# Redesigning a Minibinder for a Bacterial RNA Polymerase Sigma-70 Region 2 Domain-Containing Protein

Target sequence: MDHLEDAAIISLYWHRDAQAIPATAEKYGSYCTAVARNILRDQRDTEECVNDTYLRAWNAMPPHRPAVLSAFLGKITRNLALNRRRKDAAEKRGGGEADAVFEELAQVVSHQDTPESDLDRRELLGAINEFLAALPDTKRRIFVCRYWYFDSVPDIARRFALSENHVYVTLHRLRTQLRRRLSERGFML

Starting binder: MTEKEKKIKLASIVLDIFKLIFKWLKKSDQFKEDFGDLTEEQVQEVFEEPVSQLLKAIEKYLK

Predicted structure:
Amino acid sequence: MDHLEDAAIISLYWHRDAQAIPATAEKYGSYCTAVARNILRDQRDTEECVNDTYLRAWNAMPPHRPAVLSAFLGKITRNLALNRRRKDAAEKRGGGEADAVFEELAQVVSHQDTPESDLDRRELLGAINEFLAALPDTKRRIFVCRYWYFDSVPDIARRFALSENHVYVTLHRLRTQLRRRLSERGFML
Amino acid sequence: MTEKEKKIKLASIVLDIFKLIFKWLKKSDQFKEDFGDLTEEQVQEVFEEPVSQLLKAIEKYLK
Repeated sequence: MDHLEDAAIISLYWHRDAQAIPATAEKYGSYCTAVARNILRDQRDTEECVNDTYLRAWNAMPPHRPAVLSAFLGKITRNLALNRRRKDAAEKRGGGEADAVFEELAQVVSHQDTPESDLDRRELLGAINEFLAALPDTKRRIFVCRYWYFDSVPDIARRFALSENHVYVTLHRLRTQLRRRLSERGFML
Repeated sequence: MTEKEKKIKLASIVLDIFKLIFKWLKKSDQFKEDFGDLTEEQVQEVFEEPVSQLLKAIEKYLK
């Protein structure tokens, strides 16, 4: 195999030599393709993702100098593929999960209605932070999937190998526990 | 407080909660494995979609 060594490839990026991209593609194209295809499953999307990987590497080096080039490229490829997959799923759902997530979070903070209390936003966020810190890792991961990624209950269930009812109950209990904790600390809107 | 003012306040609090959840995501082992070598700007590019979806939901709520 007539591949450049990784250090030589990284040097091409640092010297802004356009040969960096074809050298990367020659040595690591099959690897990046495998990473993207495992996530996207569509050939055109995979090819676009891999090309975007090279452009991201071009923009990252300099100033980045990866210790292990294959790991660096694989991480970029996986992250672009995951972002593309999320965008495709969101387009199919029309943003309905984002609406539901907003309403669920709003419900958590809107139940406090007493005239003695004006919430210090910083203390409210501190209480929420403490709640998240106390969660077992699995429950925190489920919370993030729902409230950051807008994943549906069925998708979360599939990802965690749980029933949909189990995920629904878990999320409902997490919201209820959080709401109760905020109420105990006197938070209101 | 007017109904409009209450809605705006609630939406801003939800946005801050969303930012807090992102801080927890950034601390996770999975995030460090997936994104640890990327700049903050590159990470923001990858996560642009969730922010866009939340902002659209807020716009609908405030109508």

Every structure and binding outcome described here was computed, not measured.

## Step 1: L20K/D37S/A57S

The starting binder served as the first template. Its L20, in helix 1, lay against target I128, N129 and L132, while loop residue D37 grazed target K75 and helix 3 residue A57 grazed target A98, D99 and F102.

In the L20K/D37S/A57S variant, the predicted interaction was greatly weakened, and the template was kept. The binder shifted, with K20 meeting target L125 and I128 and S57 hydrogen-bonding to target D99. Placing a charge against a largely hydrophobic patch may have been costly, although the changes were not tested separately.

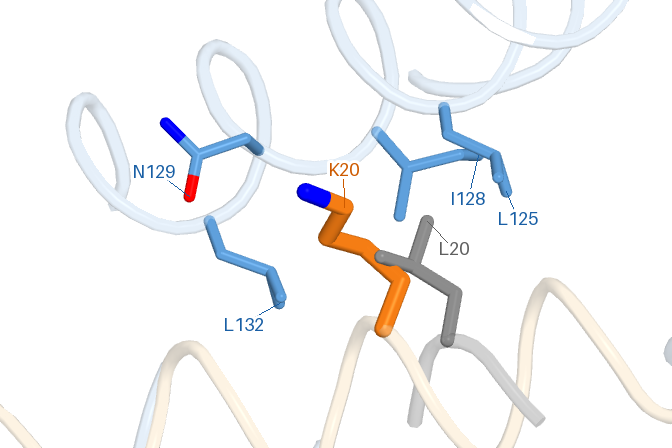
L20K beside target L125, I128, N129 and L132, with the old side chain gray, the new one orange and target residues blue. Here and below, any dashes link polar atoms that lie close in one sampled model; the discussion ignores those that don't recur across predictions.

## Step 2: L38V/E49P/L54R

Of these binder residues, only L54 in helix 3 made a steady contact, with target F102. Loop residue L38 and helix 3 residue E49 made none.

L38V/E49P/L54R was predicted to be highly detrimental to binding relative to the template and was dropped. No reliable bound arrangement emerged. Proline could have disrupted helix 3, or arginine could have been a poor fit for a hydrophobic site.

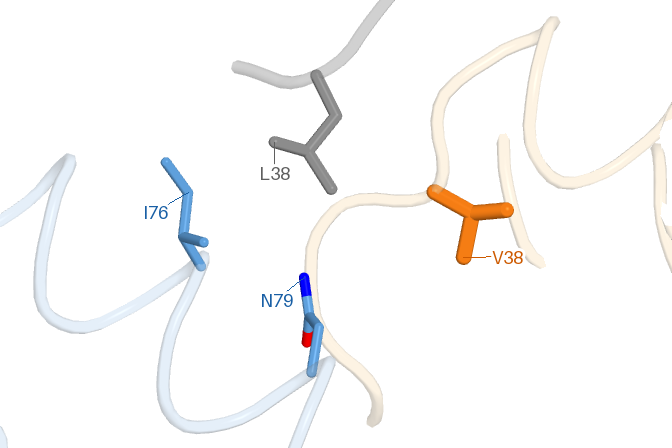
L38V near target I76 and N79, with the variant superposed on the earlier design's pose.

## Step 3: E33W/Q42F

Binder E33, in helix 2, brushed target R78, and Q42, in helix 3, had no lasting partner.

Predicted affinity was compromised by E33W/Q42F, so the template stood. W33 reached target N38 and R141, and F42 reached target N79 and L82, but the binder moved and its I21 lost target V144. The added aromatic contacts may have come at the expense of the existing fit.

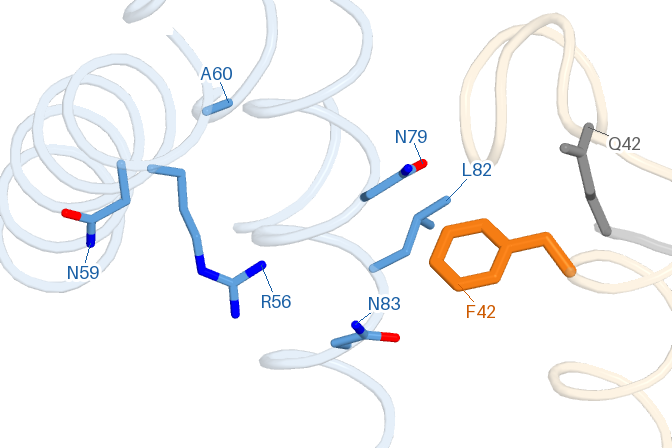
Q42F with target R56, N59, A60, N79, L82 and N83.

## Step 4: K9M

Binder K9, in helix 1, made only glancing contact with target R121.

The model suggested that K9M left affinity about where it was, and the change was not retained. M9 lightly touched target T114, P115 and R121, probably too loosely for its hydrophobic side chain to help.

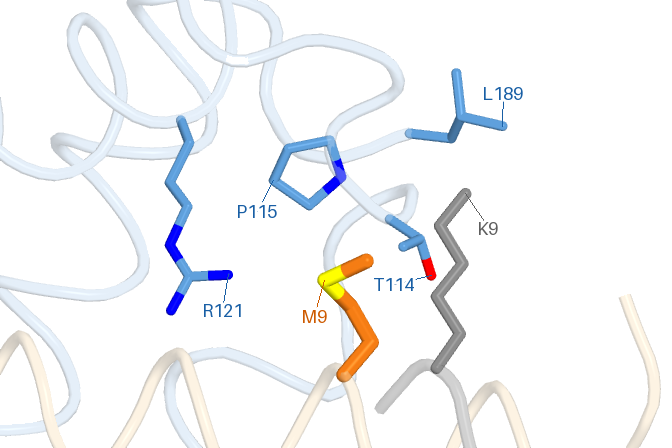
K9M with target T114, P115, R121 and L189.

## Step 5: L54M

Binder L54 rested against target F102 from helix 3.

The prediction marked L54M as probably a better binder, and it became the template. M54 kept target F102 and also reached F150. Methionine is longer and more flexible than leucine, which likely let it span both aromatic rings while keeping the site nonpolar.

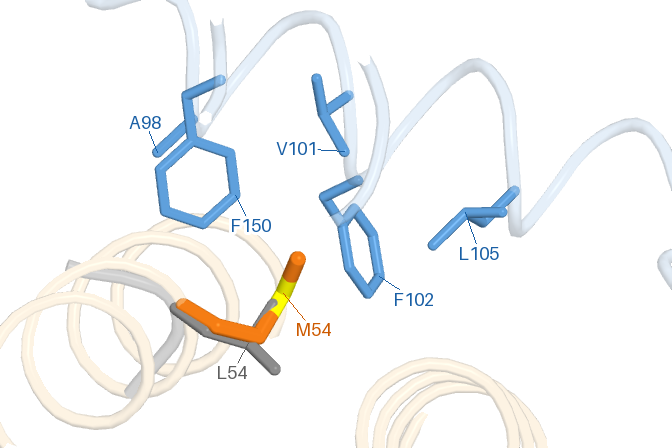
L54M with target A98, V101, F102, L105 and F150, the old binder superposed on the new pose.

## Step 6: L25F

Binder L25, in helix 1, sat against target V144, W148 and Y149.

In the L25F variant, the modelled interaction was essentially preserved, and the template stayed as it was. F25 met the same three residues, while binder I21 lost target Y147. This hydrophobic patch apparently had room for a ring without rewarding it.

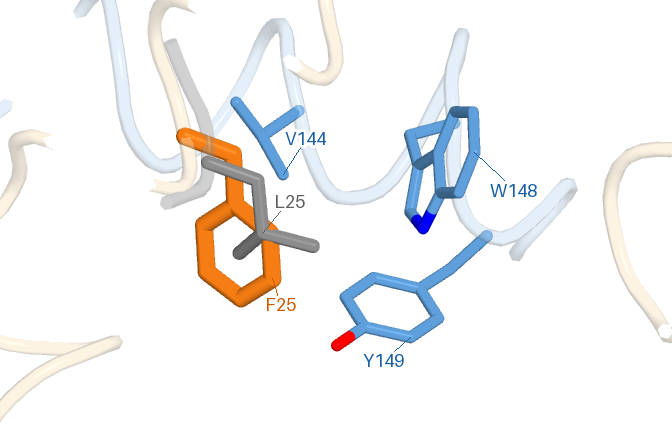
L25F with target V144, W148 and Y149.

## Step 7: I17L/D37E/E45R

Binder I17, in helix 1, contacted target I128, and E45, in helix 3, hydrogen-bonded to target Y31. Binder D37 had no stable partner.

I17L/D37E/E45R was expected to be strongly detrimental to binding and was discarded. L17 added target L105, neither E37 nor R45 held a contact, and the binder shifted. Altered branching at position 17 may have disturbed the fit, though the arginine or the loop change could also have been responsible.

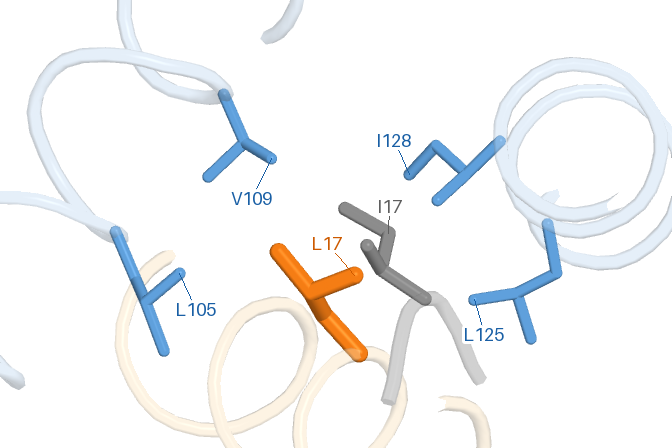
I17L with target L105, V109, L125 and I128.

## Step 8: L20I/E45H/F47L

In the template, L20 touched target I128 and N129, E45 bonded to target Y31, and F47, in helix 3, lay against target N38 and W148.

Predicted affinity was about unaltered by L20I/E45H/F47L, which was not carried forward. I20 retained target I128, L47 retained target W148, and binder E33 gained a salt bridge to target R141. H45 lost the hydrogen bond, suggesting that this loss alone did not explain step 7. Both hydrophobic positions seemed to tolerate another nonpolar shape.

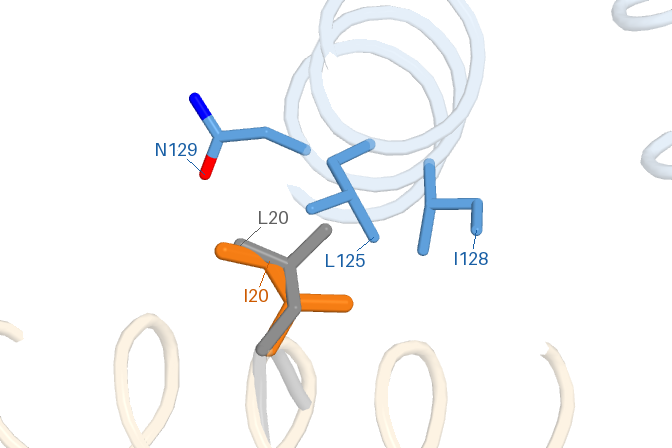
L20I with target L125, I128 and N129, the old binder superposed on the new pose.

## Step 9: K9M/L25F

In this template, K9 hydrogen-bonded to the backbone of target P115, and L25 contacted target V144, W148 and Y149.

The model suggested that K9M/L25F left affinity much as before, so the template was kept. M9 traded the hydrogen bond for contacts with target T114 and L189, and F25 kept the leucine's partners. Two individually neutral changes showed no sign of reinforcing each other.

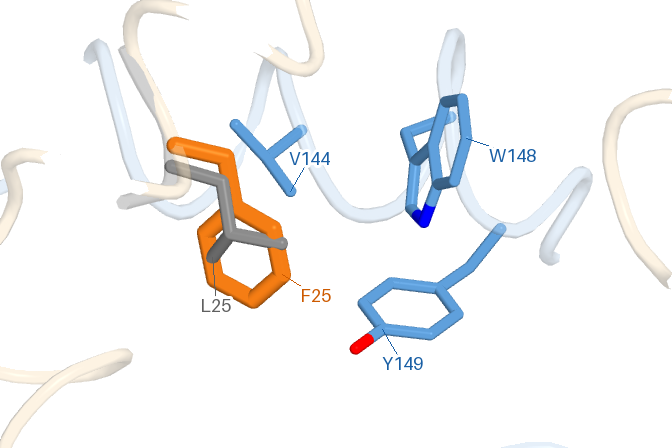
L25F with target V144, W148 and Y149.

## Step 10: L25M/E45S

Binder L25 again lay on target V144, W148 and Y149, and binder E45 bonded to target Y31.

L25M/E45S was predicted to be probably neutral and was set aside. M25 kept all three contacts, and S45 preserved the hydrogen bond. Position 25 appeared to accept varied large hydrophobic side chains, and the bond to the tyrosine did not seem to require a charge.

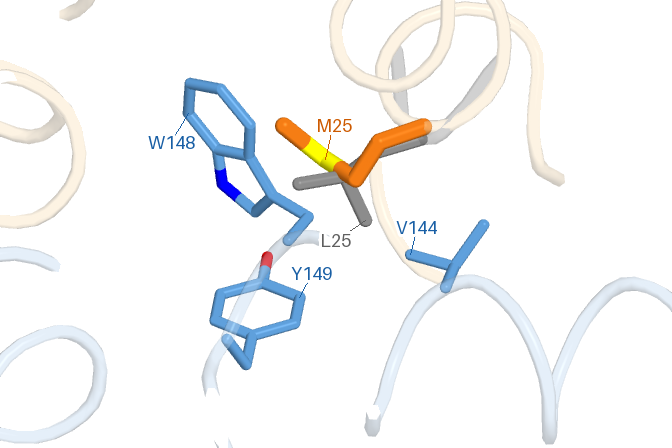
L25M with target V144, W148 and Y149.

## Step 11: L25F/Q53I

This step paired a change at binder L25, on the same target patch, with one at Q53, which leaned on target F150 from helix 3.

In the L25F/Q53I variant, the predicted interaction was strengthened, and both changes entered the template. Both positions kept their partners, but the binder shifted, bringing its L20 to target L125 and its Q30 to target R141 and V144. Binder I21 lost target V144 and Y147, as it had in steps 1, 7 and 9, so those contacts were a poor guide to outcome.

Since L25F alone had been neutral, Q53I probably mattered, either by itself or together with F25. Isoleucine likely suited the target's F150 ring better than polar glutamine did.

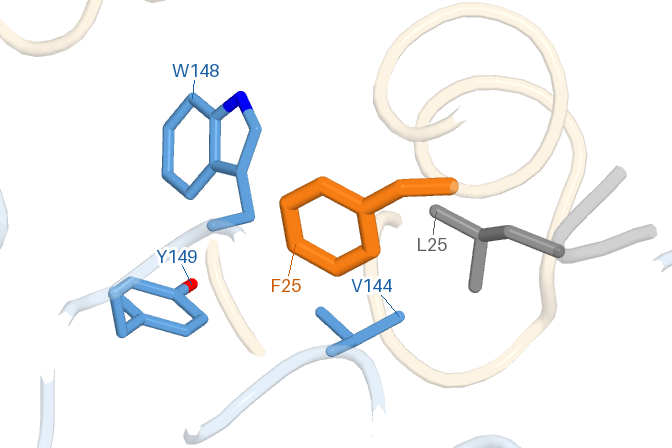
L25F with target V144, W148 and Y149.

## Step 12: A57H

Binder A57, in helix 3, nestled against target A98.

A57H was predicted to be detrimental to binding relative to the template and was not kept. H57 hydrogen-bonded to target D99 and touched F102 in place of A98. Serine had also bonded to D99 in the weaker variant of step 1. The site may prefer a small nonpolar residue, since polar groups must shed water to make such bonds.

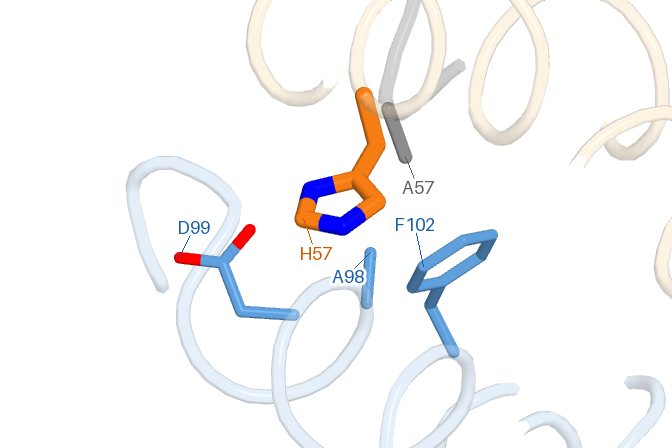
A57H with target A98, D99 and F102.

## Step 13: E33P/F47Y/I58F

Binder E33 now formed a salt bridge with target R141, F47 skimmed target W148, and I58, in helix 3, pressed against target F102.

Predicted affinity was severely compromised by E33P/F47Y/I58F, and the template remained. P33 lost the salt bridge and only brushed target N38 and I39, while Y47 and F58 lightly touched their old partners. Binder D34 also lost its hydrogen bond to target Y149. Proline may have distorted helix 2, although the two aromatic changes could have contributed.

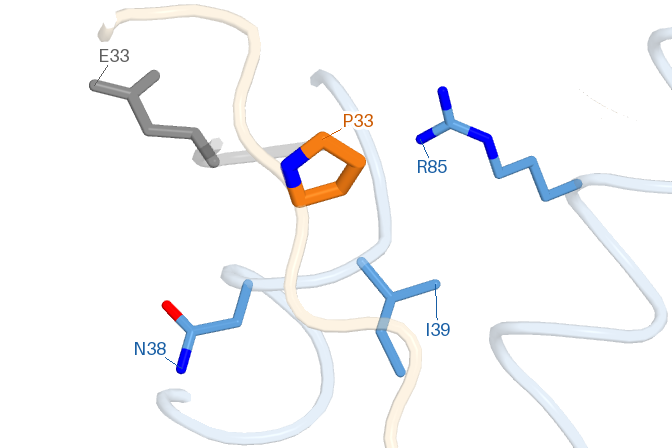
E33P with target N38, I39 and R85, the old binder superposed on the new pose.

## Step 14: W24Q/E49Y/P50M

Binder W24, in helix 1, hydrogen-bonded to target N129 and covered L132 and A133. In helix 3, E49 formed a salt bridge with target R86 and touched K87, while P50 contacted target R86 and W148.

The model suggested that W24Q/E49Y/P50M left affinity higher than before, and the variant became the template. Q24 retained the hydrogen bond and the contacts with target L132 and A133. Y49 gave up the salt bridge but lay along target K87 and hydrogen-bonded to E91. M50 spread across target W148, Y149 and F150. Fuller coverage of this aromatic cluster and removal of a helical proline were plausible reasons, but no change was isolated.

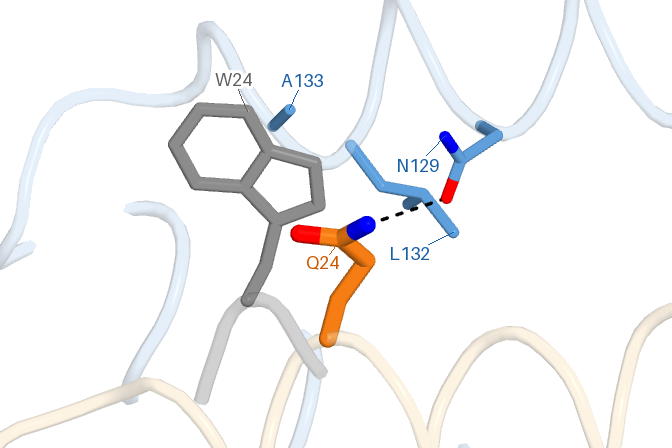
W24Q with target N129, L132 and A133.

## Step 15: D34E/I58S

Binder D34, in helix 2, formed a salt bridge with target R86 and a hydrogen bond with Y149. Binder I58 contacted target F102.

D34E/I58S was predicted to be probably a neutral pair and was not adopted. E34 kept the hydrogen bond but lost the salt bridge, and S58 still touched target F102. Neither that salt bridge nor bulk at position 58 appeared essential.

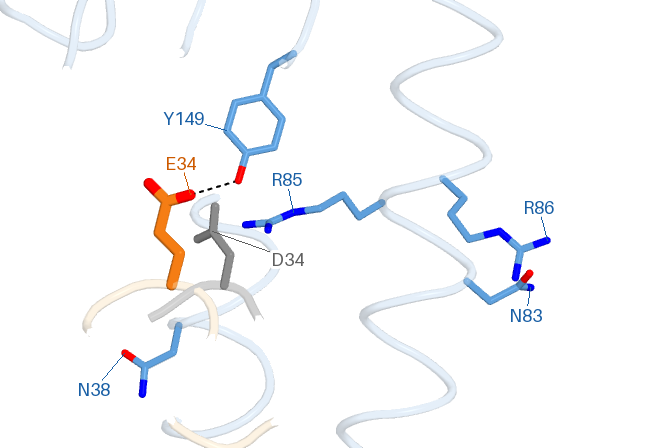
D34E with target N38, N83, R85, R86 and Y149.

## The final design and what the target favors

The best design, from step 14, carried W24Q/L25F/E49Y/P50M/Q53I/L54M. It had a confidently modelled interface and was predicted to bind far better than the starting binder.

Final binder: MTEKEKKIKLASIVLDIFKLIFKQFKKSDQFKEDFGDLTEEQVQEVFEYMVSIMLKAIEKYLK

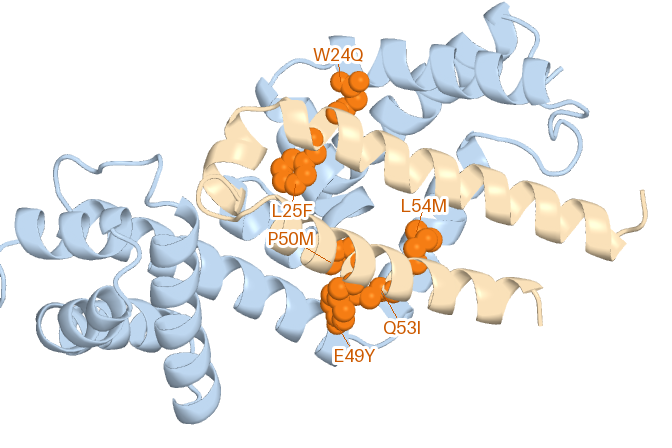
The final complex, with the target pale blue, the binder pale orange and side chains that differ from the start shown as orange spheres.

The predictions favored hydrophobic coverage of target F102 and the W148, Y149 and F150 cluster. Binder position 54 gave the clearest evidence, with methionine bridging F102 and F150. Methionine at 50 and isoleucine at 53 belonged to favored combinations, and position 25 accepted leucine, methionine or phenylalanine.

Helix 1 supplied the rest of the nonpolar face through binder L10, V14, F18, I21 and F22, which were never varied, and I17 and L20 beside target I128. Polar partners in the final model included binder S12 and D16 for target R121, Q24 for target N129, E33 for target R141, Y49 for target E91 and K60 for target D99.

The predictions favored keeping alanine over histidine at binder position 57. Less certainly, because these changes came in groups, they argued against positive charges at binder positions 20 and 54, prolines in helices 2 and 3, leucine at 17, and large aromatics at 33 and 42. Extra contacts or hydrogen bonds were not enough in themselves to raise predicted affinity.